# Reviewing an antibody Fv designed against an Actinomycetota thioredoxin family protein

The starting design was an antibody Fv placed against a thioredoxin family protein from Actinomycetota. Every structure and binding effect described here was computed, not measured.

Target: MGRFGATQAPRVVLYKAEGCHLCGRAKAQLAELRDELGFELVEIAIDSDPELESRYRELIPVVEIDGERVCTYYVQPEPFRRKLAAAQAAAETTGL

Starting design: VH: EVQLVESGGGLVKPGGSLKLSCAASGFTFSSYGMSWVRQTPEKRLELVAHISGSGGTTYYPDTVKGRFTISRDNAKNTLYLQMSSLKSEDTAMYYCTRLGYADRRYDYWGQGTTLTVSS VL: DIVMTQSHKFMSTSVGDRVSITCKASQDIIEAVAWYQQRPGQSPKLLIYSADYRATGVPDRFTGSGSGTDFTFTISSVQAEDLAVYYCQQLYELPFTFGGGTKLEIK

Predicted complex (target, then binder):
């Protein structure tokens, strides 16, 4: 039985690929931000998914918050903090 | 073995037009973005056009925008550069190169084809 | 556009010496830098990408380092065949721009 009525934390997705060394840097930055700010971090490899490769191939690493793209290729911590805070505020405004 | 072979270079008067080709082999062509990079007589390297693997996205720096058109025929494994309104500063060796992933890098280059723009 | 600056156009060295070539980016590009070798009469050849990863088949004497804005390419023991021009390039954002090149001369 899950928790009912709890505010959902923003979902942060890192799109990455095998052999992407800049993706490793982005993951480390996001892990530190997660430990500080408290969000769910999901990593999705684009390898072997034609739709994801078409969308992200030349842009990776790509970071999305609740489906909105916030960073490409490079994570900037201060813009990320602002976008995360906005996503958290929007979730509270919708009443759950 | 990955191979890129450029052709179509030559001597053109200012204001003229020329179309470059690059024949690709040894890899799944449609899976890779491709670029034209030129090397000026002063040995400077400059990106002049980029096209995504599908052909759906292109990029041109301001120096050539409106004058150059990159295209690709994935069925023929061929990359093209249509150049018009040519200027003397377009004189260069033109290379076809592949954008490697996952970390971006130009991992394979052709031998180049020379364009000379002279009156 | 991101400007990549190689402050030395020419560098002289001797076979067996260690040489380092520098490249500075006009903004933080993390590790999004590649290094290319161009021997006389040849096209550029990728040596290093993502600041410090060697491309396949590149000898161990070639290394890269740095992050942010300051990048270094090093040949640990120069060989006669290393006579070439070396270019850095940023691949952080379009247009992917190159440094002006550094010609390594063997004396």
């Amino acid at each position: 039985m899950g928790r009912f009525g709890a505010t959902q934390a923003p979902r942060v997705v890192l799109y990455k690929a095998e052999g992407c060394h800049l993706c490793g840097r982005a993951k480390a930055q996001l892990a530190e931000l997660r430990d500080e700010l408290g969000f769910e971090l999901v990593e999705i490899a684009i390898d072997s998914d034609p739709e994801l490769e078409s969308r992200y191939r030349e842009l990776i690493p790509v970071v999305e918050i609740d489906g909105e793209r916030v960073c490409t290729y490079y994570v900037q911590p201060e813009p990320f903090r602002r976008k995360l805070a906005a996503a958290q505020a929007a979730a509270e405004t919708t009443g759950l | 073995e990955v191979q890129l072979v450029e052709s179509g270079g030559g001597l053109v008067k200012p204001g003229g037009s020329l179309k470059l080709s690059c024949a690709a082999s040894g890899f799944t062509f449609s899976s890779y973005g491709m670029s034209w990079v030129r090397q000026t007589p002063e040995k400077r390297l400059e990106l002049v056009a980029h096209i995504s693997g599908s052909g759906g996205t292109t990029y041109y720096p301001d120096t050539v925008k409106g004058r150059f058109t990159i295209s690709r025929d994935n069925a023929k494994n061929t990359l093209y550069l249509q150049m018009s309104s040519l200027k003397s500063e377009d004189t260069a060796m033109y290379y076809c190169t592949r954008l490697g992933y996952a970390d971006r890098r130009y991992d394979y280059w052709g031998q180049g084809t020379t364009l000379t723009v002279s009156s | 556009d991101i400007v990549m600056t190689q402050s030395h156009k020419f560098m002289s060295t001797s076979v067996g010496d260690r040489v380092s070539i520098t490249c500075k980016a006009s903004q933080d590009i993390i590790e999004a830098v590649a290094w290319y070798q161009q021997r006389p009469g040849q096209s550029p050849k990728l040596l290093i990408y993502s600041a410090d990863y060697r491309a396949t088949g590149v000898p161990d004497r070639f290394t890269g380092s740095g992050s942010g804005t300051d990048f270094t390419f090093t040949i640990s023991s120069v060989q006669a065949e290393d006579l070439a021009v070396y270019y850095c390039q940023q691949l952080y954002e379009l247009p992917f721009t190159f440094g002006g090149g550094t010609k390594l001369e063997i004396k």

Numbering runs sequentially along each chain. Binder residues are marked heavy-chain or light-chain, and the rest are the target's.

The heavy-chain CDR-H3 loop touched target Cys20, His21 at the start of a helix, and loop residues Arg57, Glu58 and Tyr73. The light chain met His21, Arg25, Tyr73 and Tyr74. Each round modified the parent sequence, meaning the best design up to then.

## Round 1: light-chain Ala32 to Gly and Tyr53 to Arg

Light-chain Ala32 rested on target Tyr73, and light-chain Tyr53 on His21. Relative to the parent sequence, the replacements made a poorer predicted binder. The variant could not be placed reliably. Lost packing may have been responsible, at either position.

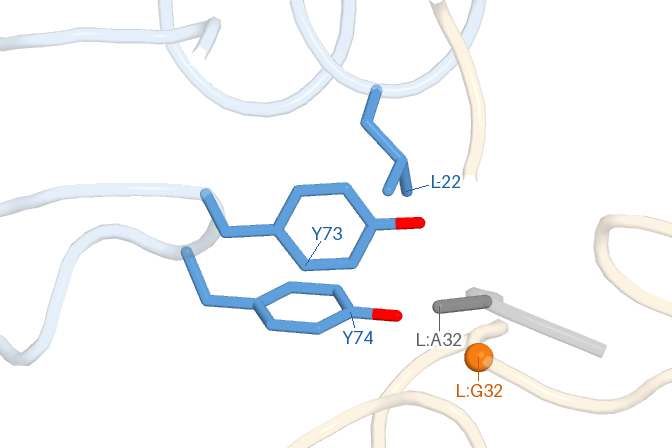
Light-chain Ala32 to Gly near target Leu22, Tyr73 and Tyr74, with the old side chain gray, the new one orange and target residues blue. Throughout, dashed lines are the polar contacts of just the one model drawn; the text counts only contacts that most of the models share.

## Round 2: heavy-chain Ser52 to Lys and Ala102 to Trp

Heavy-chain Ser52 grazed target Glu58, while heavy-chain Ala102 lay against Cys20. After these replacements, the Fv was expected to bind more loosely. Its position became uncertain. Tryptophan may have crowded Cys20, though the lysine could also have contributed.

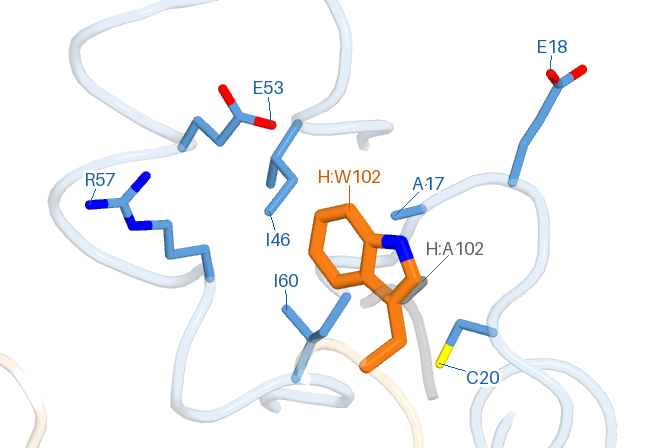
Heavy-chain Ala102 to Trp near target Cys20, Arg57 and Ile60.

## Round 3: heavy-chain Arg104 to Ile

Heavy-chain Arg104 hydrogen-bonded to the target's Glu58 backbone, and met Tyr73 through packing and its own backbone. The computed effect was unfavorable for binding. No dependable arrangement emerged, plausibly because isoleucine lacks arginine's reach and side-chain donors.

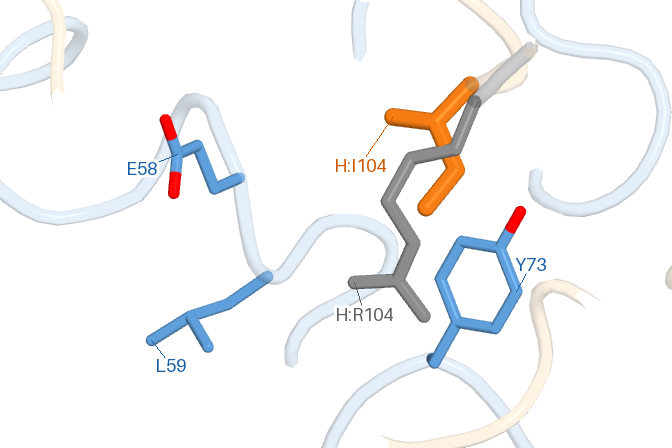
Heavy-chain Arg104 to Ile, laid onto the parent's pose, with target Glu58, Leu59 and Tyr73.

## Round 4: heavy-chain Ala102 to Pro

Heavy-chain Ala102, in CDR-H3, touched target Cys20. The proline form was predicted to grip more tightly and became the parent sequence. It covered Gly19 as well, and its compact ring may have steadied the loop. Target Glu58 gained a bond to the heavy-chain Gly53 backbone but lost contacts with heavy-chain His50, Leu99 and Arg104.

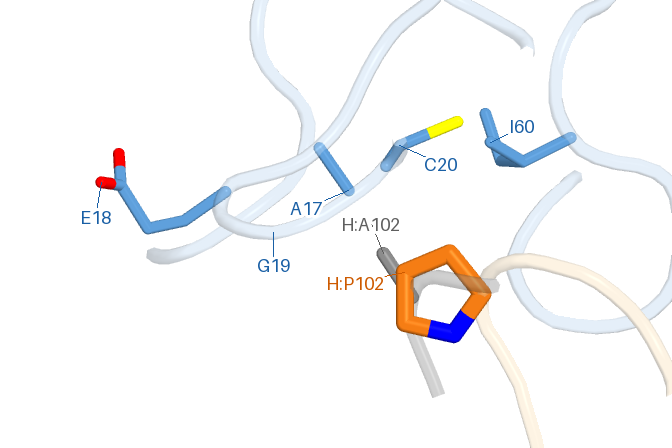
Heavy-chain Ala102 to Pro beside target Gly19 and Cys20.

## Round 5: heavy-chain Ser31 to Glu

Heavy-chain Ser31, in CDR-H1, bonded to target Arg57 through its backbone. With glutamate, the modelled hold was looser than the parent's. The backbone bond survived, but no salt bridge formed, and heavy-chain Gly53 and Tyr101 lost contacts with Glu58. The added charge apparently found no partner.

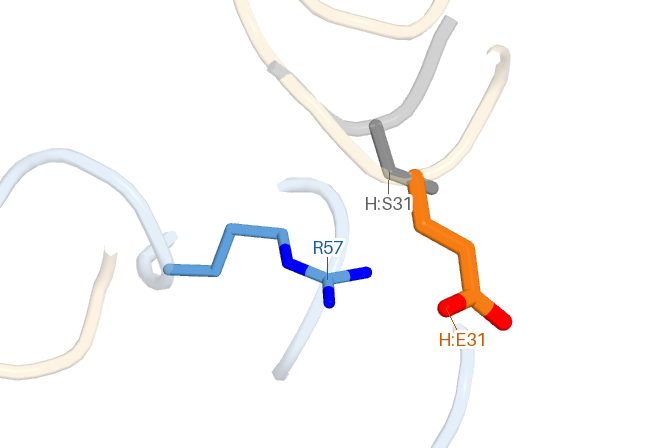
Heavy-chain Ser31 to Glu beside target Arg57.

## Round 6: heavy-chain Tyr32 to Arg and Ser52 to Arg

Heavy-chain Tyr32 and Ser52 only brushed target Arg57 and Glu58, respectively. Together, the replacements appeared to disfavor predicted binding. Heavy-chain Arg52 formed a salt bridge with Glu58, while heavy-chain Arg32 made no lasting contact. Repulsion from Arg57 may have offset the bridge, but neither replacement was tested alone.

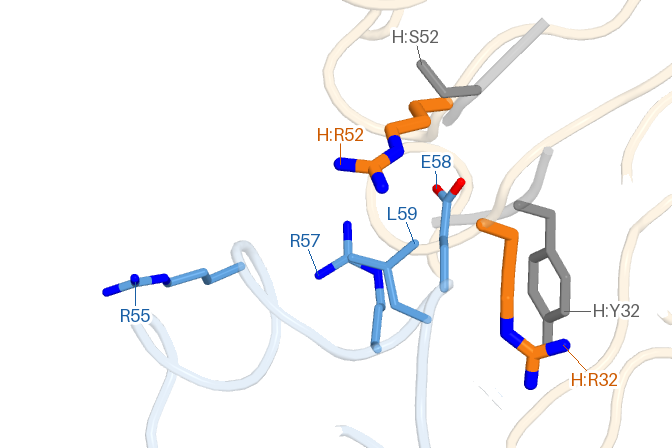
Heavy-chain Ser52 to Arg and Tyr32 to Arg near target Arg55, Arg57 and Glu58.

## Round 7: light-chain Tyr49 to Ser

Light-chain Tyr49, a framework residue, had only marginal contact with target His21. Serine made a far poorer predicted binder, with no well-defined placement. So faint a contact does not explain the loss; the ring perhaps supported neighboring loops.

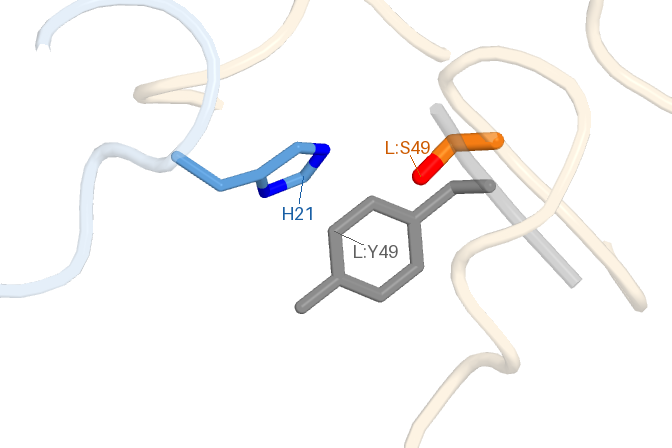
Light-chain Tyr49 to Ser beside target His21.

## Round 8: heavy-chain Asp103 to Ser

Heavy-chain Asp103 sat against target Cys20 and His21 and hydrogen-bonded to the backbone of His21 and Leu22. After the replacement, the Fv was expected to bind far more loosely. The complex was unresolved. A helix's first turn exposes backbone NH groups, and serine was probably too short to cap them.

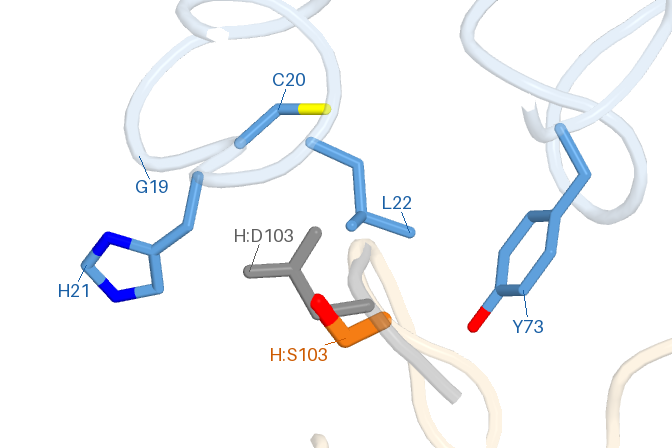
Heavy-chain Asp103 to Ser near target Cys20, His21 and Leu22.

## Round 9: heavy-chain Asp103 to Phe

Heavy-chain Asp103 again supplied the parent's bonds to the His21 and Leu22 backbone. Phenylalanine's computed effect was strongly unfavorable. The Fv found no convincing position, likely because the bulky ring could not accept those hydrogen bonds.

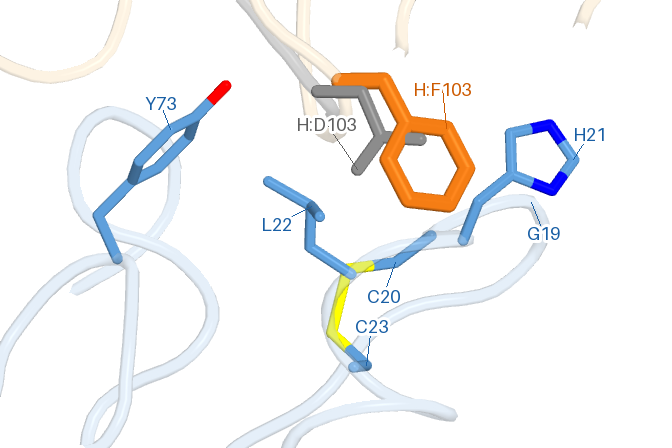
Heavy-chain Asp103 to Phe, laid onto the parent's pose, with target Cys20, His21 and Leu22.

## Round 10: heavy-chain Ser31 to Ala and Gly33 to Ala

Heavy-chain Ser31 bonded to target Arg57 through its backbone, and heavy-chain Gly33 skimmed Glu58. The double-alanine form was predicted to grip about as tightly, and the parent sequence stood. Both contacts persisted, and light-chain Ile30 picked up Leu22. Neither contact seemed to depend on a side chain.

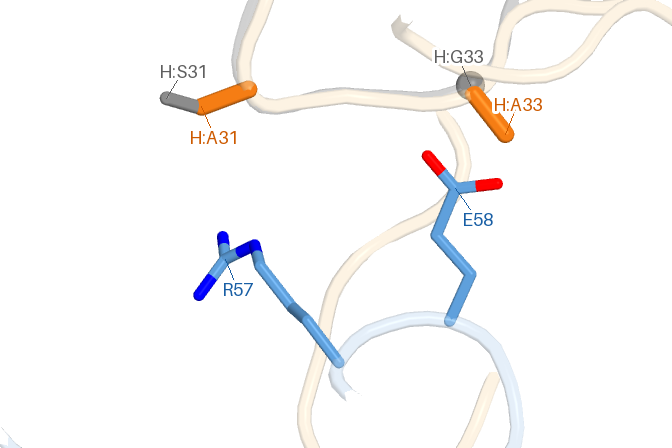
Heavy-chain Ser31 to Ala and Gly33 to Ala beside target Arg57 and Glu58.

## Round 11: heavy-chain Asp103 to Glu

Heavy-chain Asp103 capped the target helix at His21 and Leu22. With glutamate, the modelled hold was tighter, and this became the parent sequence. The backbone bonds remained, while packing shifted from Cys20 and His21 to His21 and Leu22. Heavy-chain His50, Leu99 and Arg104 regained their Glu58 contacts as heavy-chain Gly53 and Tyr101 lost theirs. The extra length may have let CDR-H3 serve both patches more comfortably.

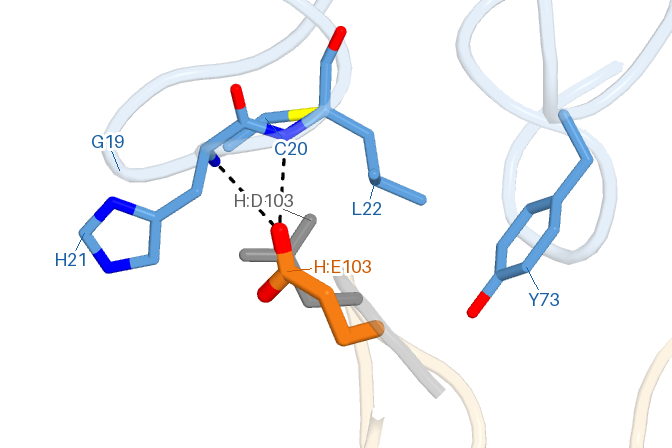
Heavy-chain Asp103 to Glu near target Cys20, His21 and Leu22.

## Round 12: light-chain Glu31 to Val

Light-chain Glu31, in CDR-L1, formed a salt bridge with target Arg25. On its own, valine appeared to disfavor predicted binding strongly. It leaned on Tyr74 instead, which evidently could not make up for the charge pair.

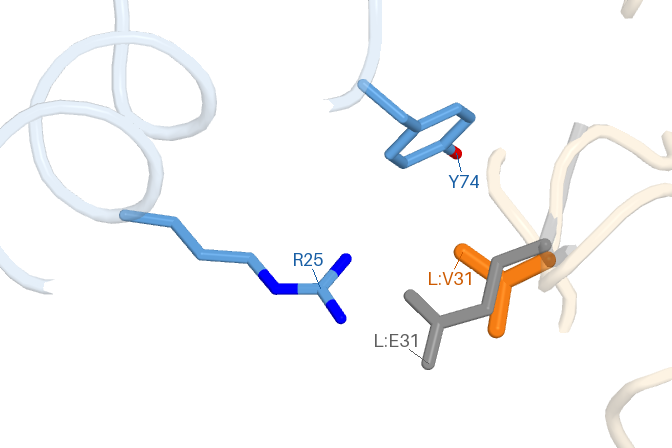
Light-chain Glu31 to Val near target Arg25 and Tyr74.

## Round 13: light-chain Ile30 to Met

Light-chain Ile30 lay against target Tyr74 and Gln76. Relative to the parent sequence, methionine made a poorer predicted binder. It retained only Tyr74, while the heavy-chain Gly33 backbone gained a bond to Glu58. The long, flexible side chain may have fitted less well.

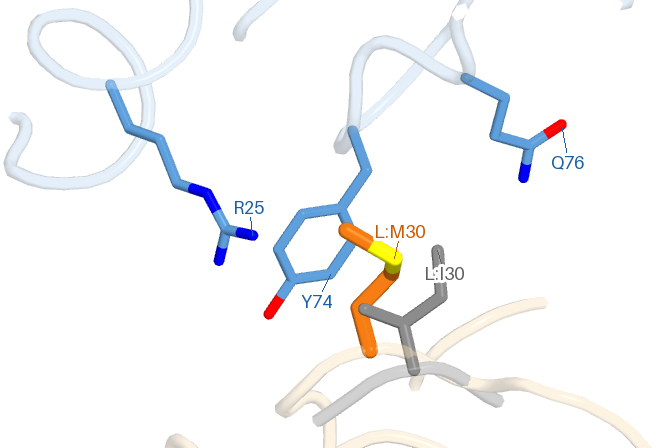
Light-chain Ile30 to Met near target Tyr74 and Gln76.

## Round 14: heavy-chain Tyr101 to Trp and Arg104 to Tyr

Heavy-chain Tyr101 packed and hydrogen-bonded with target Arg57, and heavy-chain Arg104 linked Glu58 and Tyr73. After both replacements, much looser binding was expected. No trustworthy complex resulted. Losing arginine probably mattered, as in round 3, but tryptophan's share was unknown.

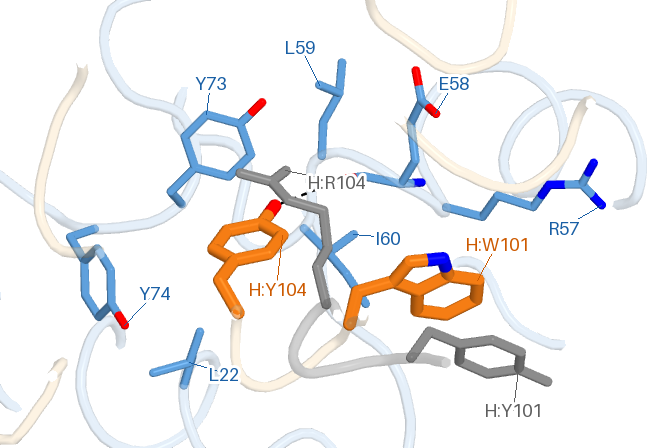
Heavy-chain Arg104 to Tyr and Tyr101 to Trp near target Arg57, Glu58 and Tyr73.

## Round 15: heavy-chain Gly33 to Phe

Heavy-chain Gly33 made glancing contact with target Glu58. The computed effect was strongly unfavorable, and the Fv's placement became doubtful. Since alanine had been tolerated in round 10, there was probably room for a methyl group but not a ring.

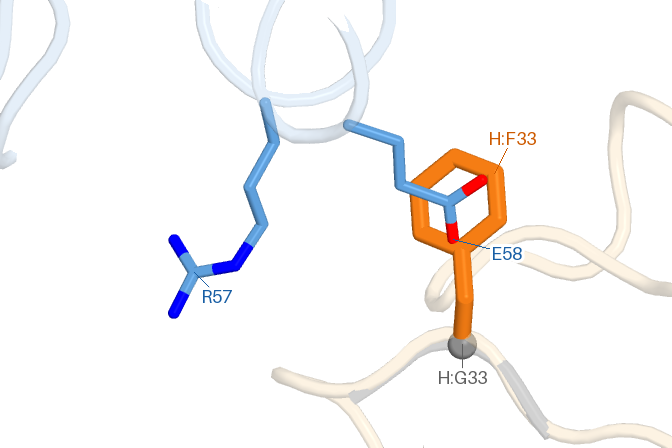
Heavy-chain Gly33 to Phe, laid onto the parent's pose, with target Arg57 and Glu58.

## Round 16: heavy-chain Glu103 to Asn and light-chain Ala32 to Ile

Heavy-chain Glu103 capped target His21 and Leu22, while light-chain Ala32 touched Tyr74 and bonded to it through its backbone. This form was predicted to grip about as tightly, leaving the parent sequence unchanged. The asparagine bonded to His21 and the backbone of Gly19 and His21, the isoleucine met Leu22 and Tyr73, and contacts around Arg57 and Glu58 rearranged. A neutral amide may therefore suffice here, unless the isoleucine masked a loss.

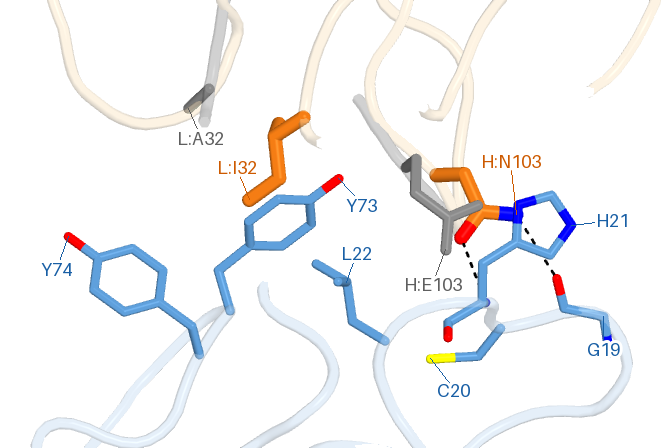
Heavy-chain Glu103 to Asn and light-chain Ala32 to Ile near target Gly19, His21, Leu22 and Tyr73.

## Round 17: light-chain Ile30 to Asn and Ser50 to Leu

Light-chain Ile30 touched target Tyr74 and Gln76, whereas light-chain Ser50, in CDR-L2, had no stable partner. After the replacements, the modelled hold was far tighter, and both were kept. The asparagine stayed on Tyr74, and the leucine reached Leu22. Light-chain Glu31 and Tyr53 gained hydrogen bonds to Tyr74 and His21, respectively, and heavy-chain Glu103 added packing with Cys20, while light-chain Ala32 left Tyr74. Covering hydrophobic Leu22 is a plausible explanation, although neither replacement was isolated.

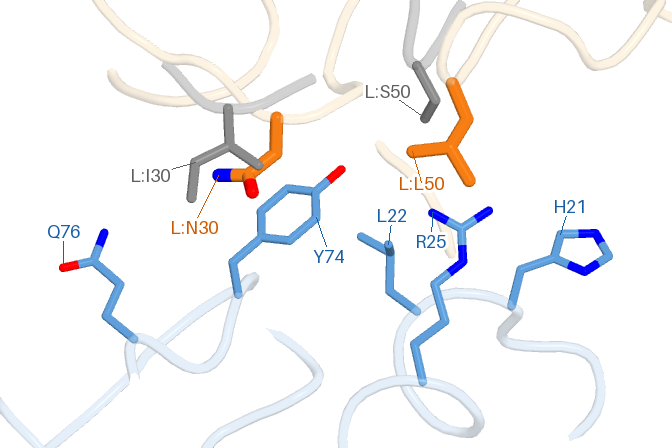
Light-chain Ile30 to Asn and Ser50 to Leu near target His21, Leu22 and Tyr74.

## The resulting design

The best design carried heavy-chain Ala102 to Pro and Asp103 to Glu, with light-chain Ile30 to Asn and Ser50 to Leu. It was predicted to bind far better than the start, through a confidently modelled interface.

Final design: VH: EVQLVESGGGLVKPGGSLKLSCAASGFTFSSYGMSWVRQTPEKRLELVAHISGSGGTTYYPDTVKGRFTISRDNAKNTLYLQMSSLKSEDTAMYYCTRLGYPERRYDYWGQGTTLTVSS VL: DIVMTQSHKFMSTSVGDRVSITCKASQDINEAVAWYQQRPGQSPKLLIYLADYRATGVPDRFTGSGSGTDFTFTISSVQAEDLAVYYCQQLYELPFTFGGGTKLEIK

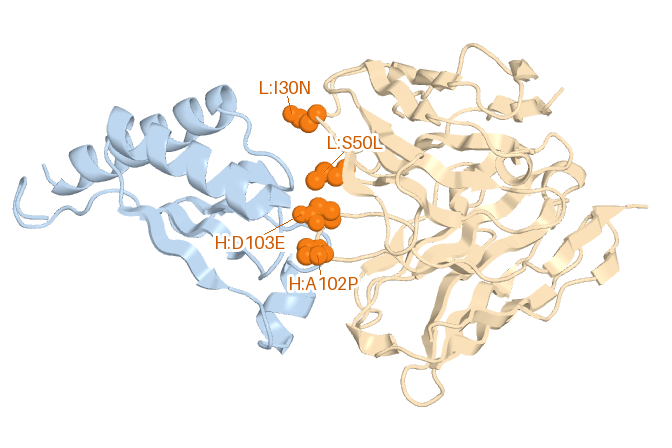
The final complex, with the target pale blue, the binder pale orange and side chains that differ from the start as orange spheres.

## What this target wants

At the target's Cys20 to Leu22 patch, the predictions favored a compact proline at heavy-chain 102 and an acceptor long enough to cap the helix at heavy-chain 103, preferably glutamate. They also favored an acid at light-chain 31 facing Arg25, arginine at heavy-chain 104 spanning Glu58 and Tyr73, and tyrosine at light-chain 49. Light-chain Leu50 against Leu22 and Asn30 against Tyr74 were favored as a pair. Heavy-chain His50, Leu99 and Tyr101 completed the contacts around Arg57 and Glu58, while light-chain Tyr53 and Tyr92 covered His21 and Tyr74.

The predictions argued against serine or phenylalanine at heavy-chain 103, bulk at heavy-chain 33, methionine at light-chain 30, and trading the Arg25 salt bridge for hydrophobic contact. None of the variants that added charge near Arg57 and Glu58 improved predicted binding, even when a salt bridge formed.